# Mutations in a minibinder against S-adenosylmethionine decarboxylase proenzyme

The target is S-adenosylmethionine decarboxylase proenzyme from Pseudomonadota.

Target sequence: MNAPALPCPAVLGHHLLADLQGVASDLLADAALVERVLYQAAQAAGATVVDARFRHFGPGLGVTGVLLLKESHISIHTWPEYGFAAVDVFMCGAARPELAVEVMRAAFVPRTLTLRDQARGPAPG

Starting binder sequence: GRRRLSYYDRAVRRARRIARRFADRIDDLMREFFDREDLEMYERLRRSLRRNGKSDEEAAAAFLVYAAHQAGGDLEEFERAFRER

In silico complex, binder last:
Amino acid sequence: MNAPALPCPAVLGHHLLADLQGVASDLLADAALVERVLYQAAQAAGATVVDARFRHFGPGLGVTGVLLLKESHISIHTWPEYGFAAVDVFMCGAARPELAVEVMRAAFVPRTLTLRDQARGPAPG
Amino acid sequence: GRRRLSYYDRAVRRARRIARRFADRIDDLMREFFDREDLEMYERLRRSLRRNGKSDEEAAAAFLVYAAHQAGGDLEEFERAFRER
Repeated sequence: MNAPALPCPAVLGHHLLADLQGVASDLLADAALVERVLYQAAQAAGATVVDARFRHFGPGLGVTGVLLLKESHISIHTWPEYGFAAVDVFMCGAARPELAVEVMRAAFVPRTLTLRDQARGPAPG
Repeated sequence: GRRRLSYYDRAVRRARRIARRFADRIDDLMREFFDREDLEMYERLRRSLRRNGKSDEEAAAAFLVYAAHQAGGDLEEFERAFRER
């Protein structure tokens, strides 16, 4: 339902998909670090964390985690055995999801980062 | 199409210059300006990056970029504060 007093934006949020390659395996297996980094990423983006769930699959193994935000979510799955992390950042409103990615890039120091930015919203017209 | 001059690339270059400029004092400066939780992050980064063939300059730079995003500050403010000590 569009508000009649304001223009209806075609874009309600941005979904950033970040693939982090060439990350030191012990960073990706450090569940406490991964969780701290995601919280700091949310804060840098101006988002508000409302819940979180992280699972570490054992010493030296990967971490999967999700932060639930008032502005949507951040998720991560790490594969220390490949030096790889798959990151999803979806945010709406005034939040800046690109800053969350920059925090994660700074913390994980990947050799390369591949980023896709997908605008999300109802179909135009 | 994602090629462009990136804030991250500029931030990393500046952070590396700061880390190099203050290399003799960088650990003392980090202890002076950052709290316990941030220092734990710095140490974890440095330890991991050393094991993976990266320099202390690279580890300090990575941390400074990370810290700049957290505080709403920028690297110029860190550089100025470091210089004044």

All structures and binding effects described here are computed, and only experiments could confirm them.

## Round 1: Leu49 to Asp

Binder Leu49, in helix 3, packs against the target's Val109. With Asp in its place, computed binding goes down sharply, and the starting design remains the baseline. The model cannot place the variant reliably, probably because a carboxylate gives up water without gaining a polar partner beside valine.

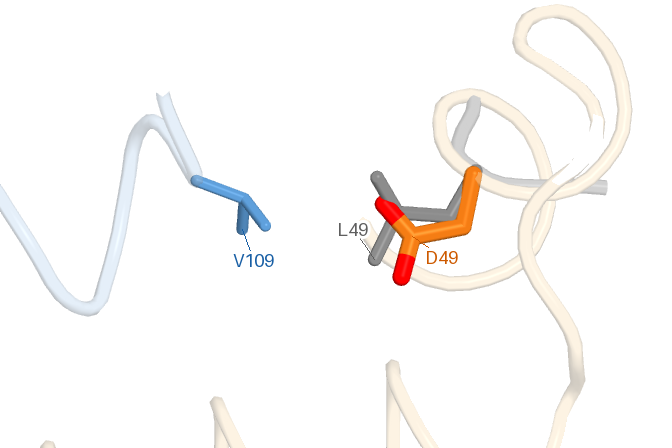
Leu49 to Asp near target Val109, overlaid on the baseline pose, with the old side chain gray, the new one orange and target residues blue. Throughout, dashed lines are the polar contacts of just the one model drawn; the description keeps to bonds found in a majority of the models.

## Round 2: Glu37 to Leu and Tyr66 to Glu

Binder Glu37, in helix 3, grazes target Arg36, while Tyr66, in helix 4, rests on target Gln40, Val103 and Ala107. The double mutant ranks far lower and is discarded. It has no dependable bound arrangement. Putting a charge on the nonpolar Val103 and Ala107 is a plausible cause, although the two mutations cannot be separated here.

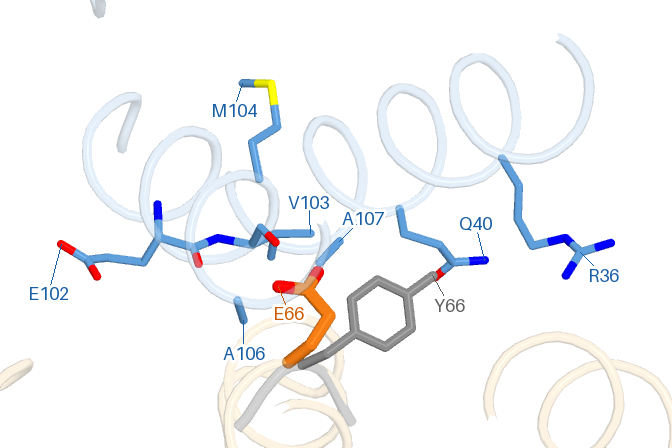
Tyr66 to Glu, overlaid on the baseline pose near target Gln40, Val103 and Ala107.

## Round 3: Tyr8 to Trp and Leu45 to Glu

Tyr8, in the binder's first helix, lies against target Glu102 and Arg105, and Leu45, in helix 3, meets target Leu27. The predicted effect is strongly negative, so neither mutation is kept. No trustworthy complex emerges. Glu45 would spoil a hydrophobic pairing and the larger Trp8 might fit poorly, but either could be responsible.

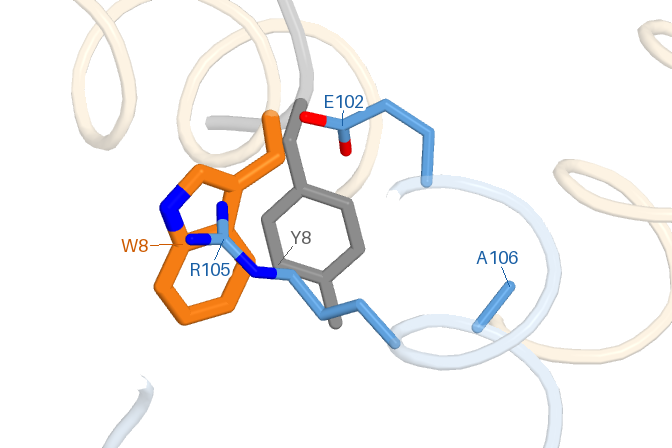
Tyr8 to Trp, overlaid on the baseline pose beside target Glu102, Arg105 and Ala106.

## Round 4: His69 to Glu

Binder His69, in helix 4, sits against the target's Glu102 and Val103. By the model, the Glu variant is much less likely to bind, and the baseline stands. Its position on the target is uncertain. Repulsion between the new carboxylate and Glu102 is a likely contributor.

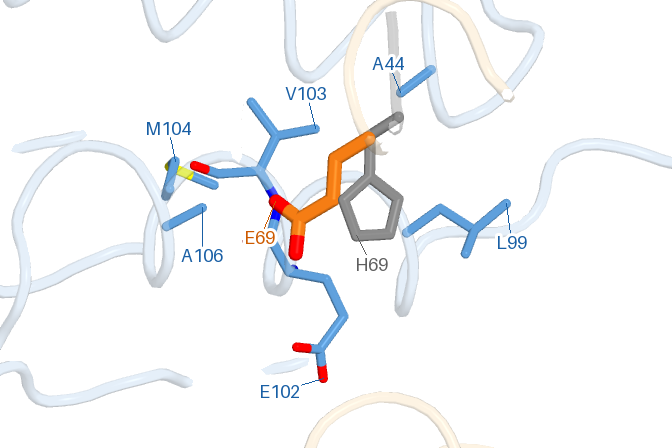
His69 to Glu, overlaid on the baseline pose near target Leu99, Glu102 and Val103.

## Round 5: Arg44 to Asn

From helix 3, binder Arg44 forms a salt bridge with target Asp30 and touches Leu33, while lying near the like charge of target Arg36. Asn is expected to hurt badly and is not adopted. The model settles on no convincing placement. A short, neutral amide cannot make the salt bridge, a loss that apparently outweighs any relief from repulsion.

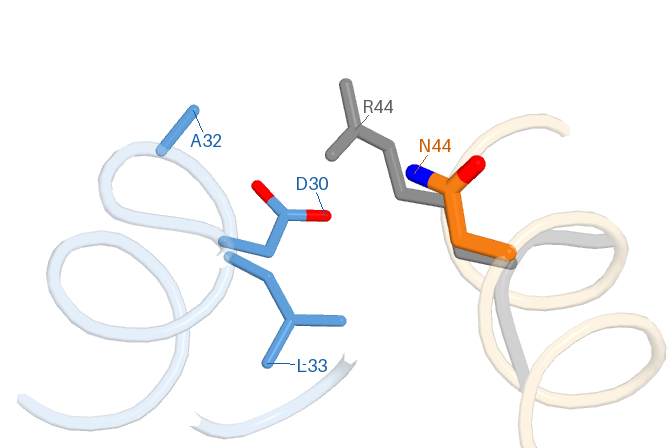
Arg44 to Asn, overlaid on the baseline pose beside target Asp30, Ala32 and Leu33.

## Round 6: Asn52 to Phe

Binder Asn52, in helix 3, contacts the target's Ala24. The Phe variant ranks lower, leaving the baseline unchanged. The binder docks differently, with Phe52 against target Arg36, Val37, Gln40 and Ala107 and making a backbone hydrogen bond with Arg36. The ring may be drawn to this more hydrophobic patch at the expense of the original arrangement.

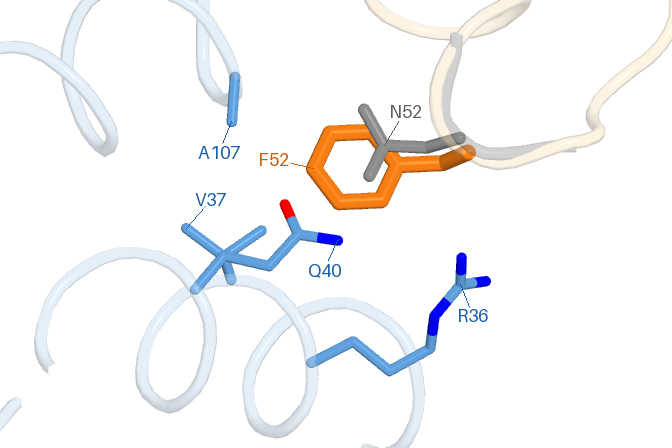
Asn52 to Phe near target Arg36, Val37, Gln40 and Ala107, with the old binder overlaid on the new pose.

## Round 7: Arg2 to Trp

Arg2, in the binder's N-terminal loop, has no consistent contact with the target. Computed binding is essentially unchanged with Trp, and the mutation is not carried forward. Trp2 only brushes target Glu98, Leu115 and Asp117, while binder Tyr8 loses its packing on Glu102. Such glancing contact probably buries too little of the ring to matter.

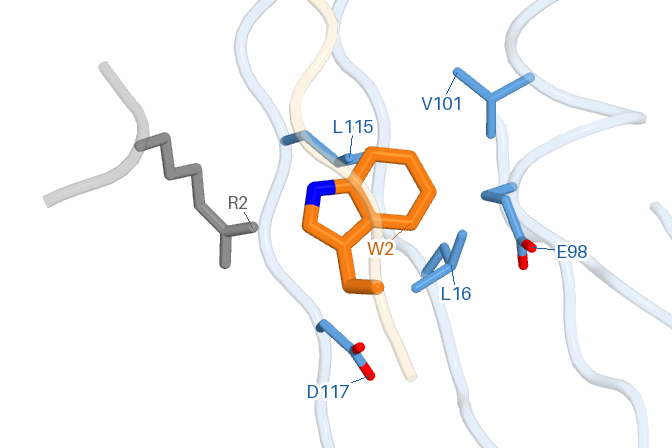
Arg2 to Trp near target Glu98, Leu115 and Asp117, with the old binder overlaid on the new pose.

## Round 8: Lys54 to Arg

Lys54, in the loop between binder helices 3 and 4, makes no lasting target contact. With Arg, computed binding goes up substantially, and this variant becomes the baseline. Arg54 hydrogen bonds to the backbone of target Val109 and packs on Val109 and Arg111, despite sharing the latter's charge. Binder Leu5, Arg44 and Glu58 also gain packing on target Leu115, Leu27 and Val109, respectively. Since the charge is conserved, the benefit probably comes from the guanidinium group, whose reach, flat face and multiple donors can fasten the loop to the target.

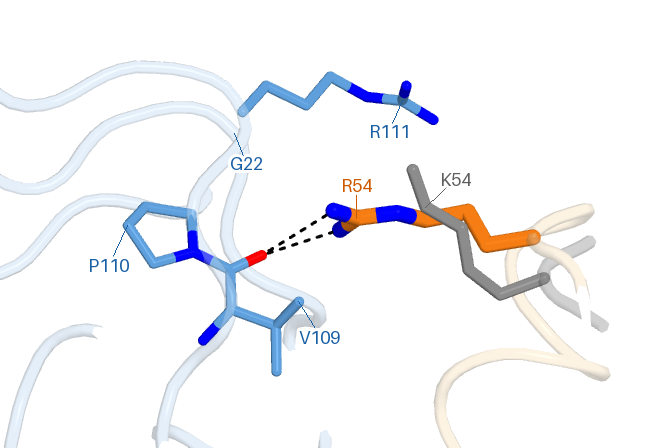
Lys54 to Arg beside target Gly22, Val109, Pro110 and Arg111.

## Round 9: Arg54 to Phe

Binder Arg54 now bonds to the backbone of target Val109 and leans on Val109 and Arg111. The predicted effect of Phe is negative, so Arg stays. Phe54 keeps only the packing on Val109. Binder Asn52 gains a hydrogen bond to target Asp26 and Gln70 packs on target Gln40, but Tyr8, Arg44 and Glu58 each lose some packing. Taken with the Lys result, this suggests that neither charge nor a flat surface alone replaces Arg.

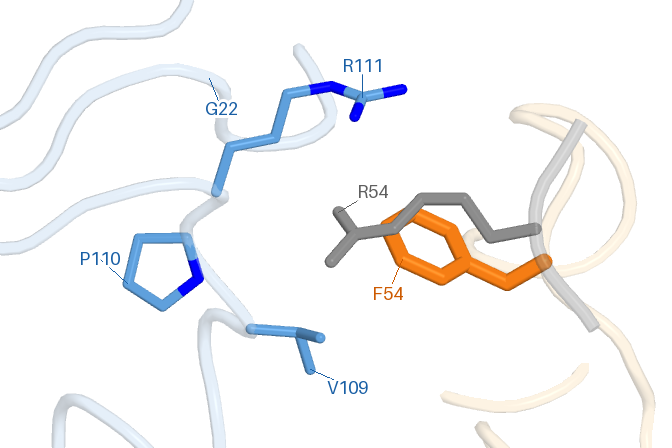
Arg54 to Phe beside target Gly22, Val109, Pro110 and Arg111.

## Round 10: Tyr66 to Lys

Binder Tyr66 covers the target's Gln40, Val103 and Ala107. Lys makes the design far less likely to bind, by the model, and is dropped. Lys66 hydrogen bonds to Gln40 and touches target Val103, Ala106 and Ala107. Meanwhile binder Met41 shifts from target Ala107 toward Arg36 and Gln40, Leu45 trades target Leu27 for Val109, and Arg54 loses its packing on Arg111. In keeping with the earlier Glu66 double mutant, this largely nonpolar patch seems to prefer a broad ring to a charged chain.

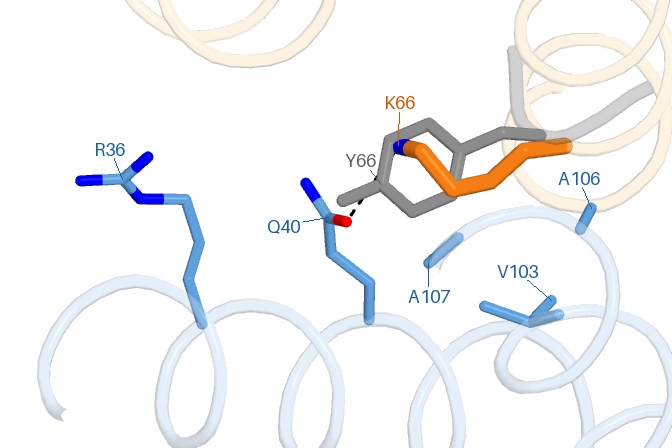
Tyr66 to Lys among target Arg36, Gln40, Val103, Ala106 and Ala107.

## Round 11: Ser48 to Phe and Ala71 to His

Binder Ser48, in helix 3, hydrogen bonds to target Asp26 and packs on Leu27, whereas Ala71, in helix 4, scarcely reaches target Gln43. Computed binding goes down steeply, and the pair is set aside. No reliable docking is found. Phe48 removes a hydroxyl and may crowd a close approach to the target, though His71 could share the blame.

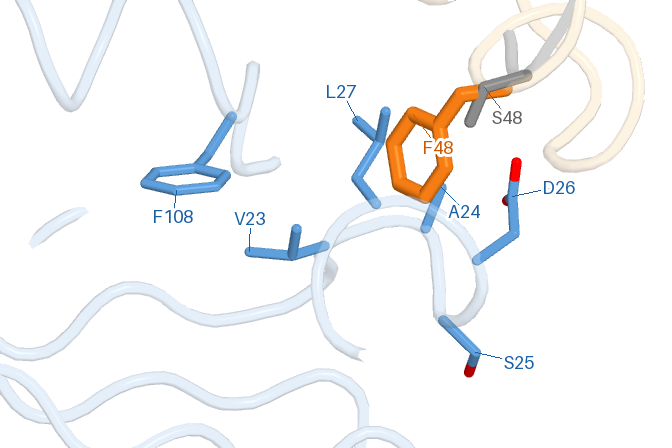
Ser48 to Phe, overlaid on the baseline pose near target Ala24, Asp26 and Leu27.

## Round 12: Arg44 to Asn and His69 to Asn

In the current baseline, binder Arg44 forms salt bridges with target Asp26 and Asp30, bonds to the Asp26 backbone and packs on Asp26 and Leu27. Binder His69 hydrogen bonds to target Glu102 and packs on Glu102 and Val103. This combination ranks much lower and is not retained. Asn44 has no stable contact, and Asn69 touches only Val103. Binder Tyr66 gains a hydrogen bond to target Gln40, but Met41, Leu45 and Glu58 lose packing. Both amides appear too short for the acidic partners. Asn44 alone was strongly unfavorable in round 5, so the cost of Asn69 is unclear.

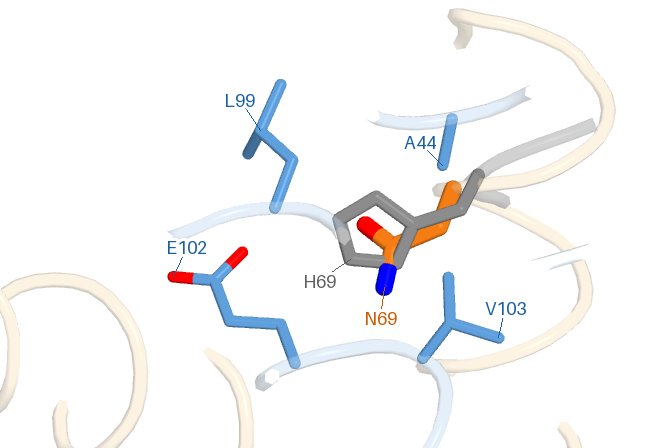
His69 to Asn near target Ala44, Leu99, Glu102 and Val103.

## Round 13: Gln70 to Val

Binder Gln70, in helix 4, makes only marginal contact with target Gln40. Val is expected to help and joins Arg54 in the baseline. Val70 packs on Gln40, while binder Tyr66 gives up its own contact with that residue. A compact nonpolar group may sit there more readily than a flexible amide, although this exchange of contacts does not fully explain the gain.

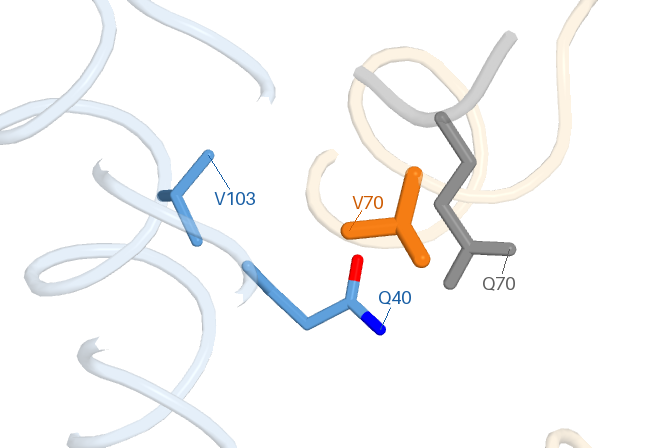
Gln70 to Val beside target Gln40 and Val103.

## Round 14: Tyr7 to Arg and Glu43 to Leu

Binder Tyr7, in helix 1, lightly touches target Glu102, and Glu43, in helix 3, has no regular partner on the target. Together the mutations have a positive predicted effect, and both enter the baseline. Arg7 forms a salt bridge with Glu102, though it also approaches the positive charge of target Arg96. Leu43 remains out of contact. The salt bridge is the visible explanation, but Leu43 might contribute by stabilizing its helix or removing a negative charge, and neither mutation is tested alone.

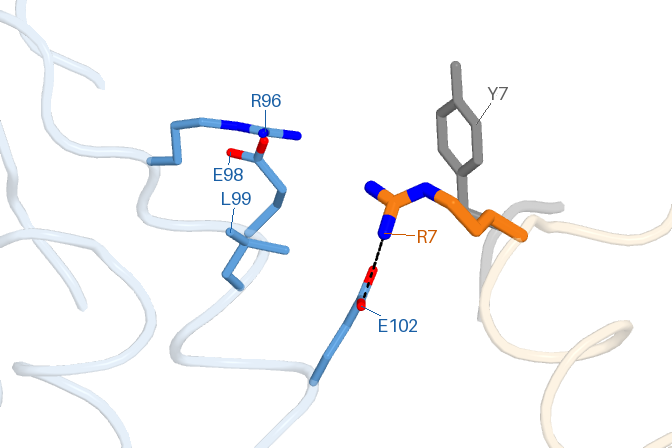
Tyr7 to Arg near target Arg96, Glu98, Leu99 and Glu102.

## Round 15: Glu37 to Phe and Leu49 to Glu

Binder Glu37 now packs on target Arg36 and makes a backbone hydrogen bond with it, while Leu49 still rests on target Val109. By the model, the variant is far less likely to bind, and the baseline holds. Its bound position is unresolved. Glu49 echoes round 1 by putting an acid against Val109, which could suffice, though Phe37 also removes a negative charge near Arg36.

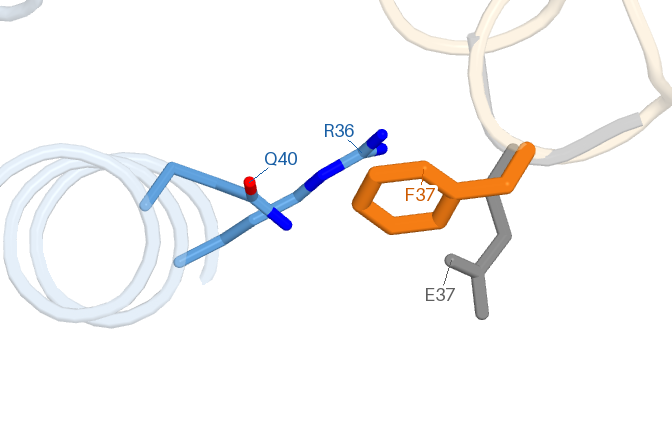
Glu37 to Phe, overlaid on the baseline pose beside target Arg36 and Gln40.

## Round 16: Tyr8 to Ile

Binder Tyr8 packs on target Glu102 and Arg105 and now also hydrogen bonds to the backbone of Ala106. Computed binding goes down with Ile, so Tyr remains. Ile8 packs on target Val101, Glu102 and Arg105 but lacks the hydrogen bond. Binder Arg4 gains contacts with target Leu16 and Glu98, including a salt bridge, while Glu37, Glu58 and Tyr66 each lose an interaction. Hydrophobic packing alone seems insufficient at position 8.

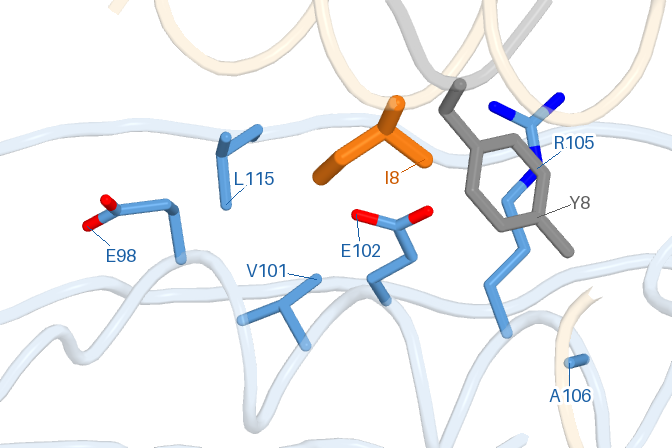
Tyr8 to Ile near target Val101, Glu102, Arg105 and Ala106.

## Round 17: Tyr8 to Ser

This mutation removes the binder's ring from target Glu102 and Arg105 and draws its hydroxyl back from the Ala106 backbone. The variant ranks lower and is passed over. Ser8 hydrogen bonds to Glu102 and Arg105, and the binder's N-terminus picks up target Leu115 and Asp117. However, binder Arg7 loses its salt bridge to Glu102, and His69 its hydrogen bond. The Ile and Ser results together suggest that Tyr suits this site by combining a broad packing surface with a far-reaching hydroxyl.

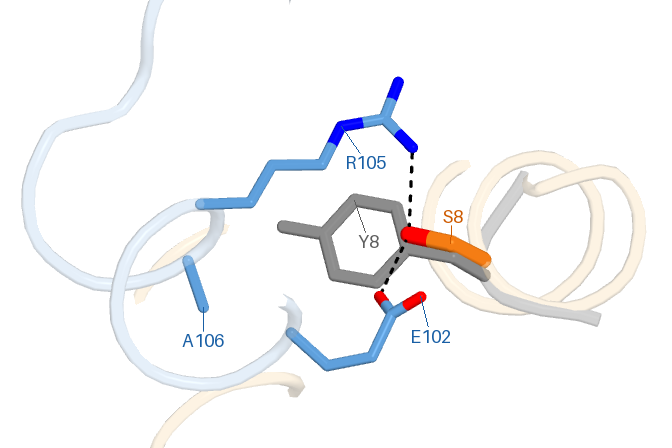
Tyr8 to Ser beside target Glu102, Arg105 and Ala106.

## Final design

The best design is the round 14 baseline, carrying Tyr7 to Arg, Glu43 to Leu, Lys54 to Arg and Gln70 to Val. It ranks far higher than the starting design, and its interface is predicted with confidence.

Final binder sequence: GRRRLSRYDRAVRRARRIARRFADRIDDLMREFFDREDLEMYLRLRRSLRRNGRSDEEAAAAFLVYAAHVAGGDLEEFERAFRER

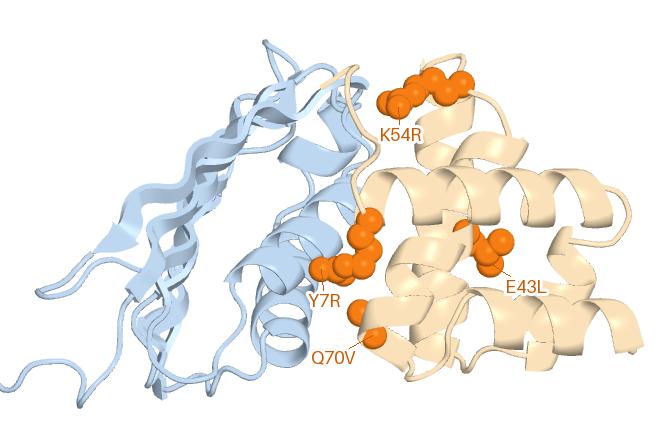
The final complex, with the target pale blue, the binder pale orange and side chains that differ from the start as orange spheres.

## What the predictions favor

The predictions favor nonpolar side chains across the middle of the site: binder Met41 on target Leu33 and Ala107, Leu45 on Leu27, Leu49 on Val109, Val65 on Ala106, Tyr66 on Val103 and Ala107, and Val70 on Gln40. Positions 41 and 65 are not varied, so their roles rest on modelled contacts alone.

Around this core, the target's acids are matched by positive or hydrogen-bonding groups. Target Asp26 and Asp30 take binder Arg44, with Ser48, Arg51 and Asn52 also engaging Asp26. Target Glu102 takes binder His69 and Arg7, the latter tested only alongside Leu43. Two positions appear to need both packing and hydrogen bonding to the target's backbone: Tyr8 at Ala106, and Arg54, the largest predicted gain, at Gly22 and Val109.

The predictions argue against acids at binder positions 49 and 69, Lys at 66, Asn at 44, Phe at 52, Lys or Phe at 54, and Ile or Ser at 8. Acids at 45 and 66 and a bulky ring at 48 are also suspect, though each appears only with a second mutation.